The starting design was an 89-residue minibinder modelled against a helical face of an archaeal UPF0147 family protein. All structures and changes in binding described here came from computational prediction, with none measured in the laboratory.

Target sequence: MTSVDEVITLLKEISEDPHATKNTKSKIEGIIKILSAEEELSMRLNKASHELDELASNSDIDSYTRTQLLGVVSALETVDEE

Starting binder sequence: NNNREEELKRERRKRLLTLLQDLQRALRTEENEEGFDIIVEAIFIIVKLIREEEVDKDYIRNLIRRVRESGLEFSEDVEEAIRYIERLV

Modelled complex:
């Protein structure tokens, strides 16, 4: 079982990694803001998932960063709010 | 009835999450560029299924064709995920 805070921690680690480009860091900060917003958790998870999908599918990121982001995609799907 | 449908959805979700975890593990060790891309695309398909979103069947057919034409050997975990995806078309 994964919490939103654990996902945010993973995202921060990726953002601080030297492989992350400036654009990737900016997108990650946006996703963290979505997850931290004052909204229903299911809404935050839905918005964050789609933004993360778009980032992870971007052809311009390197394979190391893509692998890390896809790990977060997986973690996000295991957050249990049902 | 609703209870049976909910149980089937939970079991399907568990199956999909297992496939996703297996694909993620395979991705971390995949060294072939085409193999890496195939696993990434499979991951996105599985994620869409977990979210109960529609998946473009032509996208699936294209992925399966590339798997067949690649000549690559994939782990059993990846092969199982590909077989699951193939059944959707």
């Amino acid at each position: 079982m994964t919490s939103v805070d654990e996902v945010i921690t993973l995202l921060k680690e990726i953002s601080e990694d030297p492989h992350a480009t400036k654009n990737t860091k900016s997108k990650i900060e946006g996703i963290i803001k979505i997850l931290s917003a004052e909204e229903e958790l299911s809404m935050r998870l839905n918005k964050a998932s789609h933004e993360l999908d778009e980032l992870a599918s971007n052809s311009d990121i390197d394979s190391y960063t893509r692998t890390q982001l896809l790990g977060v995609v997986s973690a996000l799907e295991t957050v249990d709010e049902e | 009835n609703n209870n049976r449908e909910e149980e089937l959805k939970r079991e399907r979700r568990k199956r999909l999450l297992t496939l996703l975890q297996d694909l993620q593990r395979a991705l971390r060790t995949e060294e072939n560029e085409e193999g890496f891309d195939i696993i990434v695309e499979a991951i996105f398909i599985i994620v869409k299924l977990i979210r109960e979103e529609e998946v473009d069947k032509d996208y699936i057919r294209n992925l399966i064709r590339r798997v067949r034409e690649s000549g690559l050997e994939f782990s059993e975990d990846v092969e199982e995920a590909i077989r699951y995806i193939e059944r959707l078309v």

Two binder helices formed the interface. On the first, Arg13 hydrogen-bonded to the backbone of target Glu77, Leu20 lay against target Ser74, and Leu27 against target Thr67. Binder Gln24 touched target Leu70 and Ser74 and hydrogen-bonded to both.

On the second helix, binder Phe36 rested on target Ser63 and Arg66, while Val40, Ile43 and Phe44 gathered around target Leu70. Binder Val47 met target Val73, Ile50 met target Glu77, and Arg51 formed salt bridges with target Asp53 and Glu77.

Each mutant carried one new binder mutation and was compared with the incumbent, the best design up to that point.

## Mutant 1: position 27

Swapping leucine 27 to glutamate was predicted to leave a far weaker binder. Leu27 had packed against target Thr67, whereas the mutant could not be placed with confidence. A carboxylate is costly to shield from water and was probably a poor substitute for this nonpolar contact.

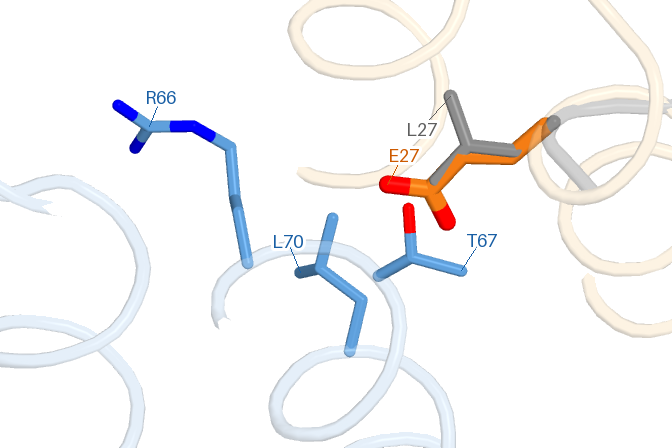
Leucine 27 to glutamate, overlaid on the earlier pose by target Arg66, Thr67 and Leu70, with the old side chain gray, the new one orange and target residues blue. Here and below, any dashes link polar atoms that lie close in one sampled model; the text follows the consensus of the predictions, so the two can differ.

## Mutant 2: position 44

Modelling phenylalanine 44 to tyrosine suggested much poorer binding. The original ring had contacted target Asp53, Ala56, Ser57 and Leu70, and no reliable binding arrangement emerged for the mutant. The site may have lacked room or a hydrogen-bond partner for the added hydroxyl.

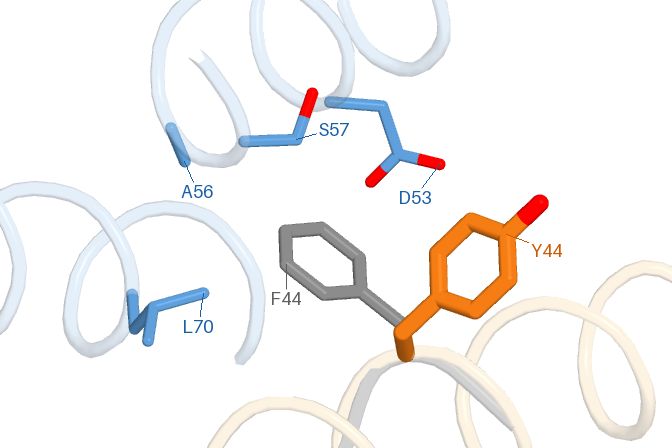
Phenylalanine 44 to tyrosine, superimposed on the earlier pose by target Asp53, Ala56, Ser57 and Leu70.

## Mutant 3: position 47

Against the target, valine 47 to arginine made for a far worse binder in the prediction. The nonpolar contact with target Val73 gave way to an uncertain pose. Despite the acidic target residues nearby, a long, charged side chain apparently did not suit this spot.

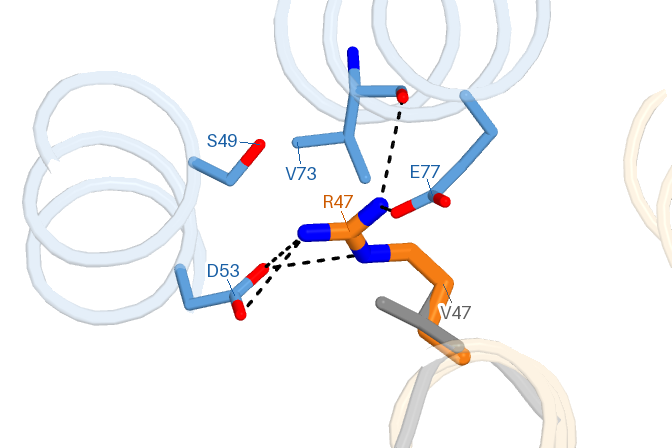
Valine 47 to arginine, with target Ser49, Asp53, Val73 and Glu77.

## Mutant 4: position 27

When leucine 27 was changed to tyrosine, the complex was expected to form much less readily. No dependable pose remained in which to seek the former contact with target Thr67. The large, rigid ring may have been too bulky for the space leucine had filled.

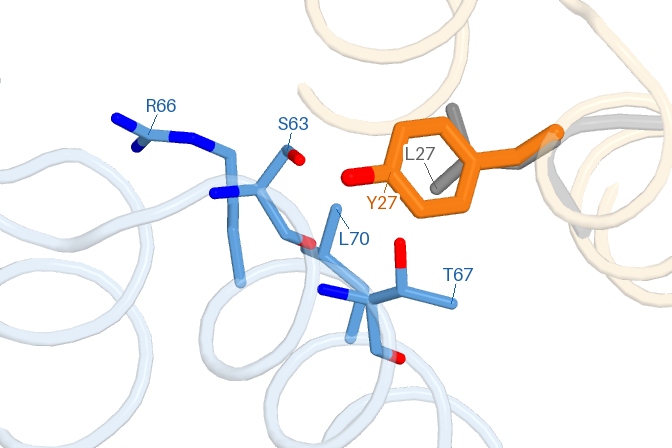
Leucine 27 to tyrosine, overlaid on the earlier pose by target Ser63, Arg66, Thr67 and Leu70.

## Mutant 5: position 40

Valine 40 to alanine sharply reduced predicted target engagement. Val40 had sat against target Arg66 and Leu70, and the mutant's position on the target was unresolved. Removing two methyl groups plausibly left a gap in the packing around target Leu70.

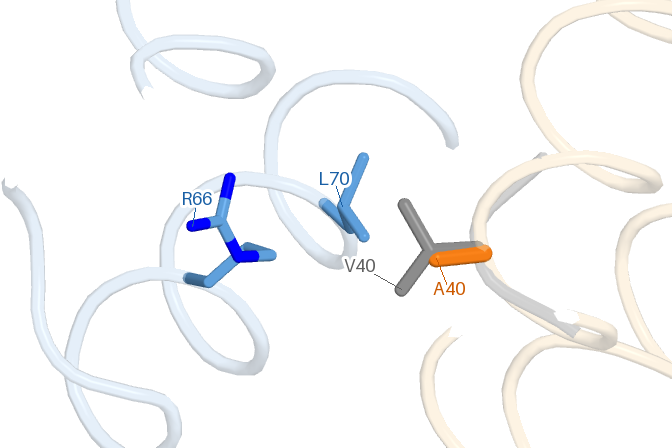
Valine 40 to alanine, set on the earlier pose beside target Arg66 and Leu70.

## Mutant 6: position 44

The phenylalanine 44 to aspartate mutant was computed to associate far less readily than the incumbent. It had no convincing pose. Aspartate offered little to replace the ring's broad packing, and its charge may have been repelled by target Asp53. Both replacements pointed to a need for a wholly nonpolar side chain.

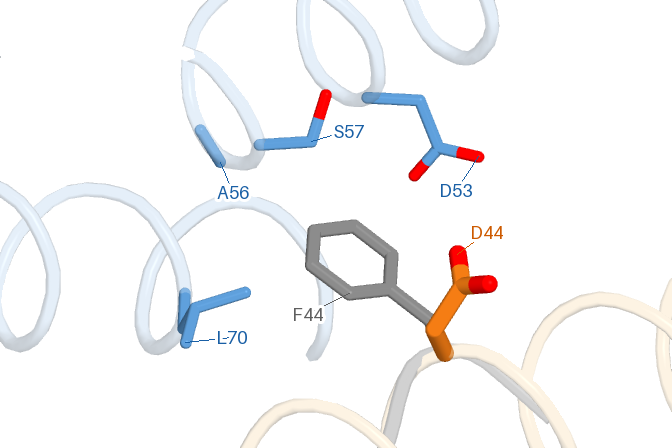
Phenylalanine 44 to aspartate, superimposed on the earlier pose by target Asp53, Ala56, Ser57 and Leu70.

## Mutant 7: position 47

Exchanging valine 47 for serine gave a much weaker predicted binder. The model was again unsure where the binder sat. Small, polar serine probably could not cover target Val73 as valine had, which, together with the arginine result, suggested that this contact depended on hydrophobic surface.

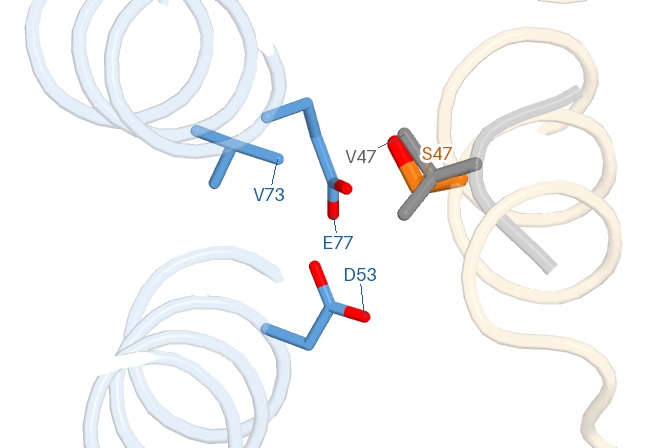
Valine 47 to serine, with target Asp53, Val73 and Glu77.

## Mutant 8: position 53

Calculations on glutamate 53 to phenylalanine indicated far poorer binding. Binder Glu53 lay in a loop and had only grazed target His50, yet the mutant lacked a trustworthy pose. So marginal a contact did not explain so large a loss.

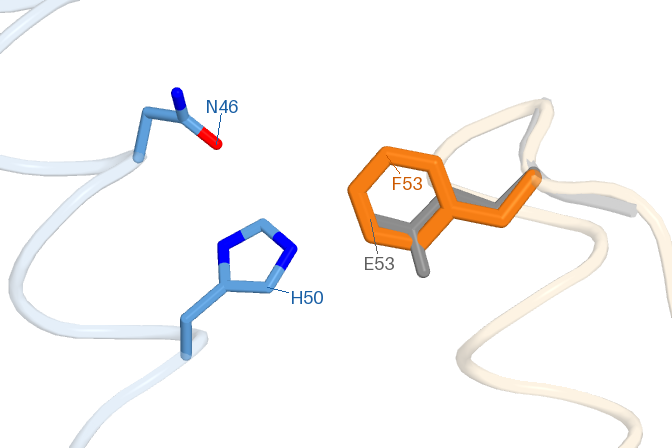
Glutamate 53 to phenylalanine, overlaid on the earlier pose near target Asn46 and His50.

## Mutant 9: position 51

Arginine 51 to glutamine made for a much worse binder in the model. Arg51 had paired with target Asp53 and Glu77, and no firm placement was found without it. Glutamine can donate hydrogen bonds but is shorter and neutral, so the missing salt bridges were a likely cause.

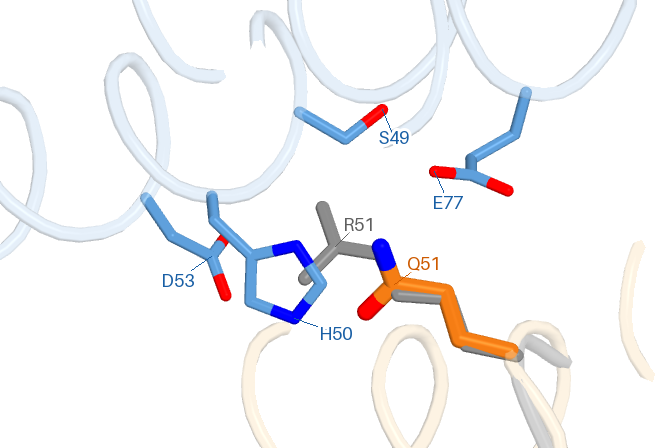
Arginine 51 to glutamine, set on the earlier pose by target Ser49, His50, Asp53 and Glu77.

## Mutant 10: position 53

With glutamate 53 changed to proline, the complex was predicted to form far less readily. The pose was uncertain, and the glancing contact with target His50 again offered no clear explanation. Both replacements removed a negative charge from the binder loop, but whether charge or loop shape mattered was not established.

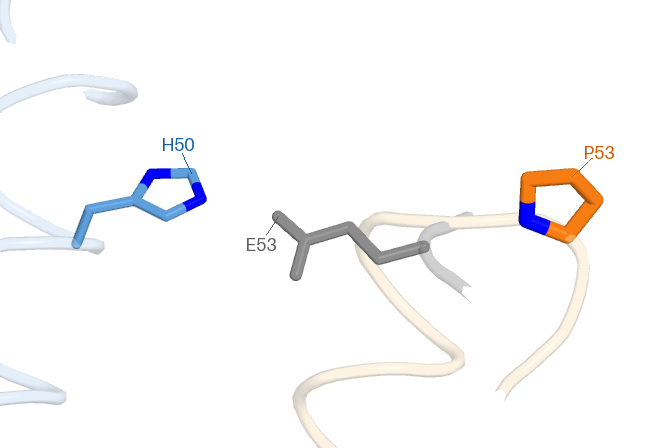
Glutamate 53 to proline, superimposed on the earlier pose near target His50.

## Mutant 11: position 20

Leucine 20 to glutamate greatly lowered computed target engagement. Leu20 had rested on target Ser74, whereas the mutant found no well-supported pose. The mutation traded nonpolar surface for a negative charge near target Glu77, and either change could have been responsible.

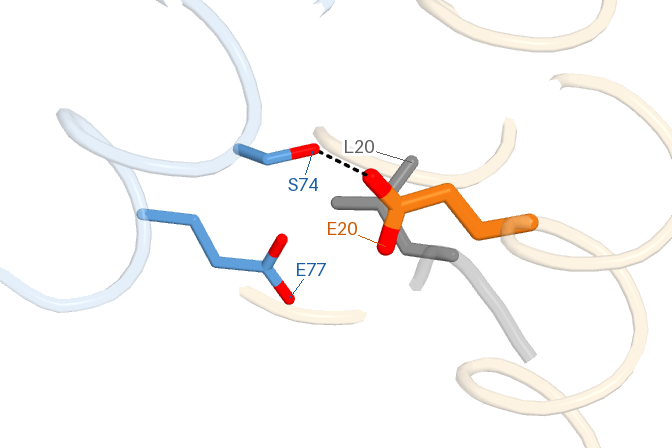
Leucine 20 to glutamate, with target Ser74 and Glu77.

## Mutant 12: position 27

The leucine 27 to isoleucine mutant was expected to associate much less readily than the incumbent. Even this isomer, which branches closer to the backbone, left the binder without a reliable placement. Taken with glutamate and tyrosine, it implied that packing on target Thr67 required leucine's shape as well as its hydrophobicity.

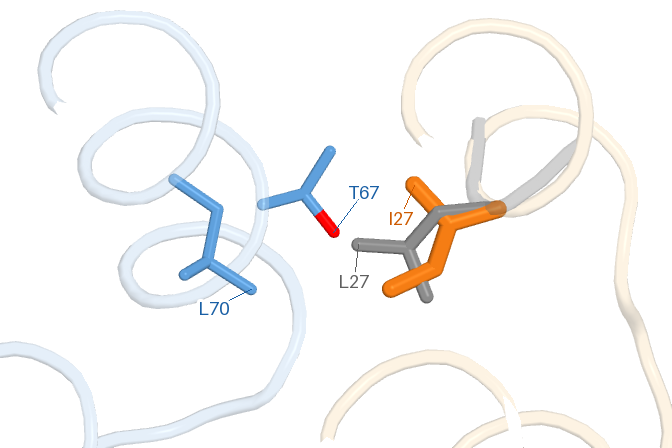
Leucine 27 to isoleucine, overlaid on the earlier pose by target Thr67 and Leu70.

## Mutant 13: position 51

Swapping arginine 51 to phenylalanine was predicted to leave a far weaker binder. Its arrangement on the target was undetermined. Like glutamine, the ring could not form salt bridges with target Asp53 and Glu77, supporting the inference that this acidic patch called for a positive charge.

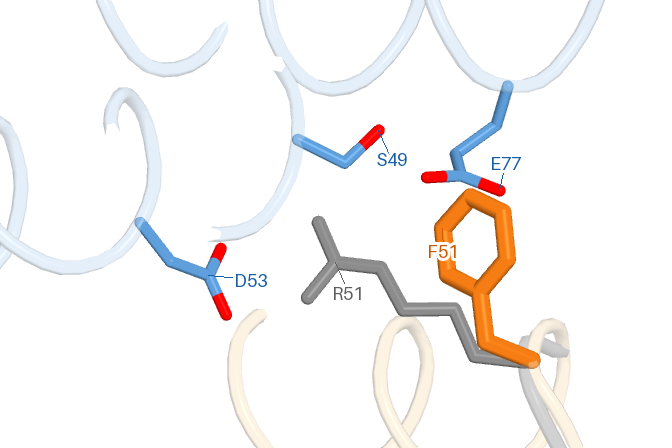
Arginine 51 to phenylalanine, set on the earlier pose by target Ser49, Asp53 and Glu77.

## Mutant 14: position 47

Modelling valine 47 to leucine suggested better binding. Leu47 kept the contact with target Val73 and also packed against target Glu77. Unlike arginine or serine, leucine preserved the nonpolar character of the position, and its extra reach probably filled the site more completely. This mutant became the incumbent.

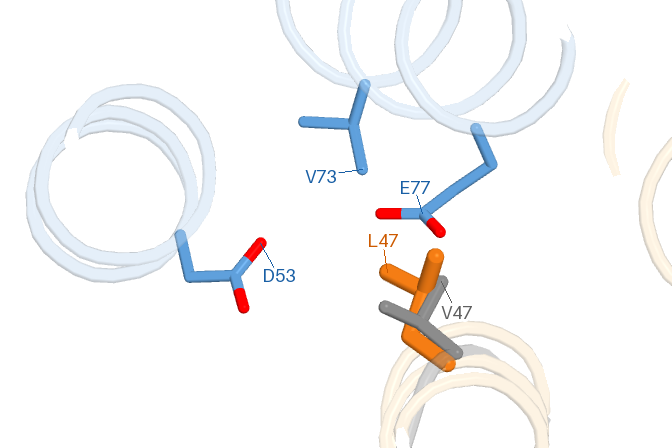
Valine 47 to leucine, with target Asp53, Val73 and Glu77.

## Mutant 15: position 36

Phenylalanine 36 to asparagine made for a worse predicted binder than the Leu47 incumbent. The ring had packed on target Ser63 and Arg66, whereas asparagine only brushed target Ser63 and Thr67.

Elsewhere, binder Arg13 gained a salt bridge to target Glu77 and binder Gln24 a hydrogen bond to the backbone of target Gly71, while binder Phe44 lost contact with target Asp53. The new polar interactions apparently did not make up for the lost packing, and the mutation was dropped.

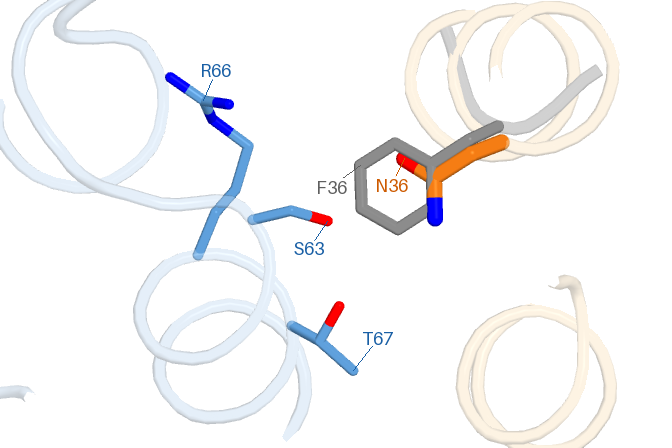
Phenylalanine 36 to asparagine, with target Ser63, Arg66 and Thr67.

## Mutant 16: position 24

When glutamine 24 was changed to glutamate, the complex was expected to form about as readily as before. Gln24 had packed on target Leu70 and hydrogen-bonded to its backbone. Glu24, which has no side-chain amide to donate that bond, lay against target Gly71 instead. The original contacts therefore seemed dispensable or were offset, and the incumbent was retained.

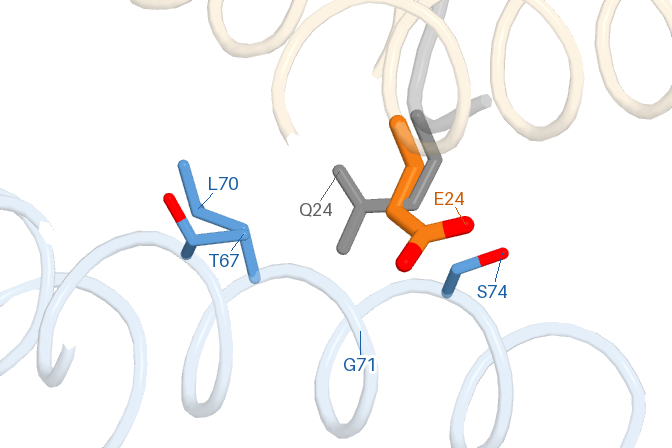
Glutamine 24 to glutamate, with target Thr67, Leu70, Gly71 and Ser74.

## Mutant 17: position 36

Phenylalanine 36 to tyrosine improved predicted target engagement. Tyr36 retained the packing on target Ser63 and Arg66 and added hydrogen bonds to target Thr67 and the backbone of target Ser63. It thus supplied polarity while keeping the ring that asparagine had lacked, which probably explained the gain. The mutant, carrying both Tyr36 and Leu47, became the incumbent.

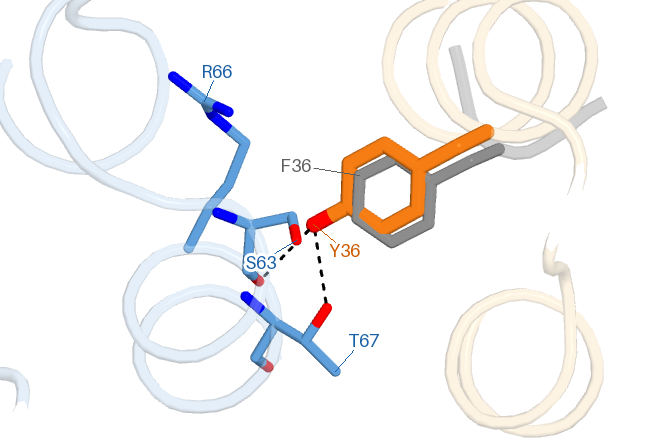
Phenylalanine 36 to tyrosine, with target Ser63, Arg66 and Thr67.

## Mutant 18: position 83

The arginine 83 to glutamate mutant was computed to associate about as readily as the incumbent. Neither side chain, on the binder's fourth helix, made a persistent contact with the target, consistent with the charge reversal having little effect. The mutation was not kept.

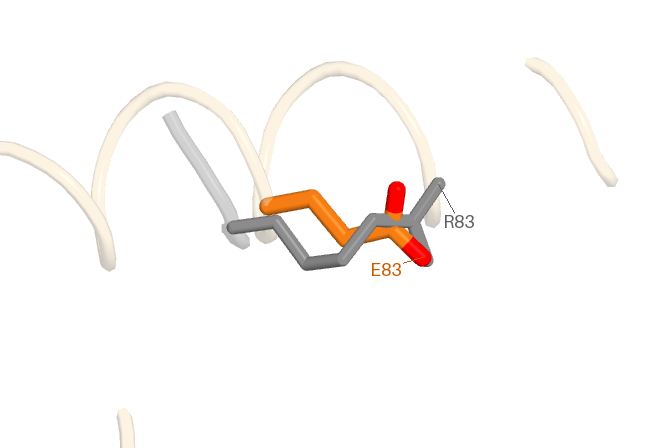
Arginine 83 to glutamate, with no target residue near enough to be drawn.

## Final design

The best design combined valine 47 to leucine with phenylalanine 36 to tyrosine. It had a confidently modelled interface and was predicted to bind far better than the starting design.

Final binder sequence: NNNREEELKRERRKRLLTLLQDLQRALRTEENEEGYDIIVEAIFIILKLIREEEVDKDYIRNLIRRVRESGLEFSEDVEEAIRYIERLV

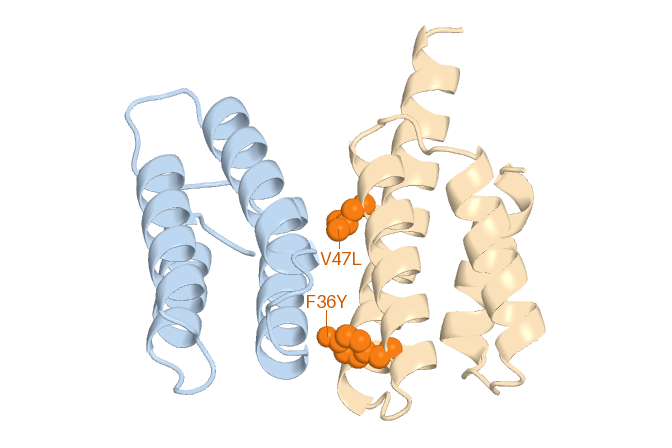
The whole final complex, with the target pale blue, the binder pale orange, and the mutated side chains Tyr36 and Leu47 as orange spheres.

## Requirements of the target

The predictions favored close nonpolar packing along the target's helical face. Binder Val40, Ile43 and Phe44 surrounded target Leu70, although Ile43 was never varied. Binder Leu20 and Leu27 flanked this core at target Ser74 and Thr67. At position 47, leucine was preferred to valine, covering target Val73 and reaching target Glu77.

Polar groups were favored where the target offered partners. At one end of the interface, binder position 36 did best with tyrosine, whose ring packed on target Ser63 and Arg66 and whose hydroxyl could form hydrogen bonds. At the other, position 51 favored positively charged arginine against target Asp53 and Glu77. Position 24 accepted glutamine or glutamate, and position 83, away from the interface, accepted either charge.

The predictions argued against charged residues at binder positions 20, 27, 44 and 47, smaller side chains at 36, 40 and 47, and neutral ones at 51. They also disfavored replacing loop residue Glu53, for unclear reasons. Even conservative changes needed care, since isoleucine did not substitute for Leu27 and the hydroxyl that helped at position 36 was detrimental at 44. Every large loss arose in the starting design, however, so some may have reflected a fragile initial pose more than a strict requirement of the target.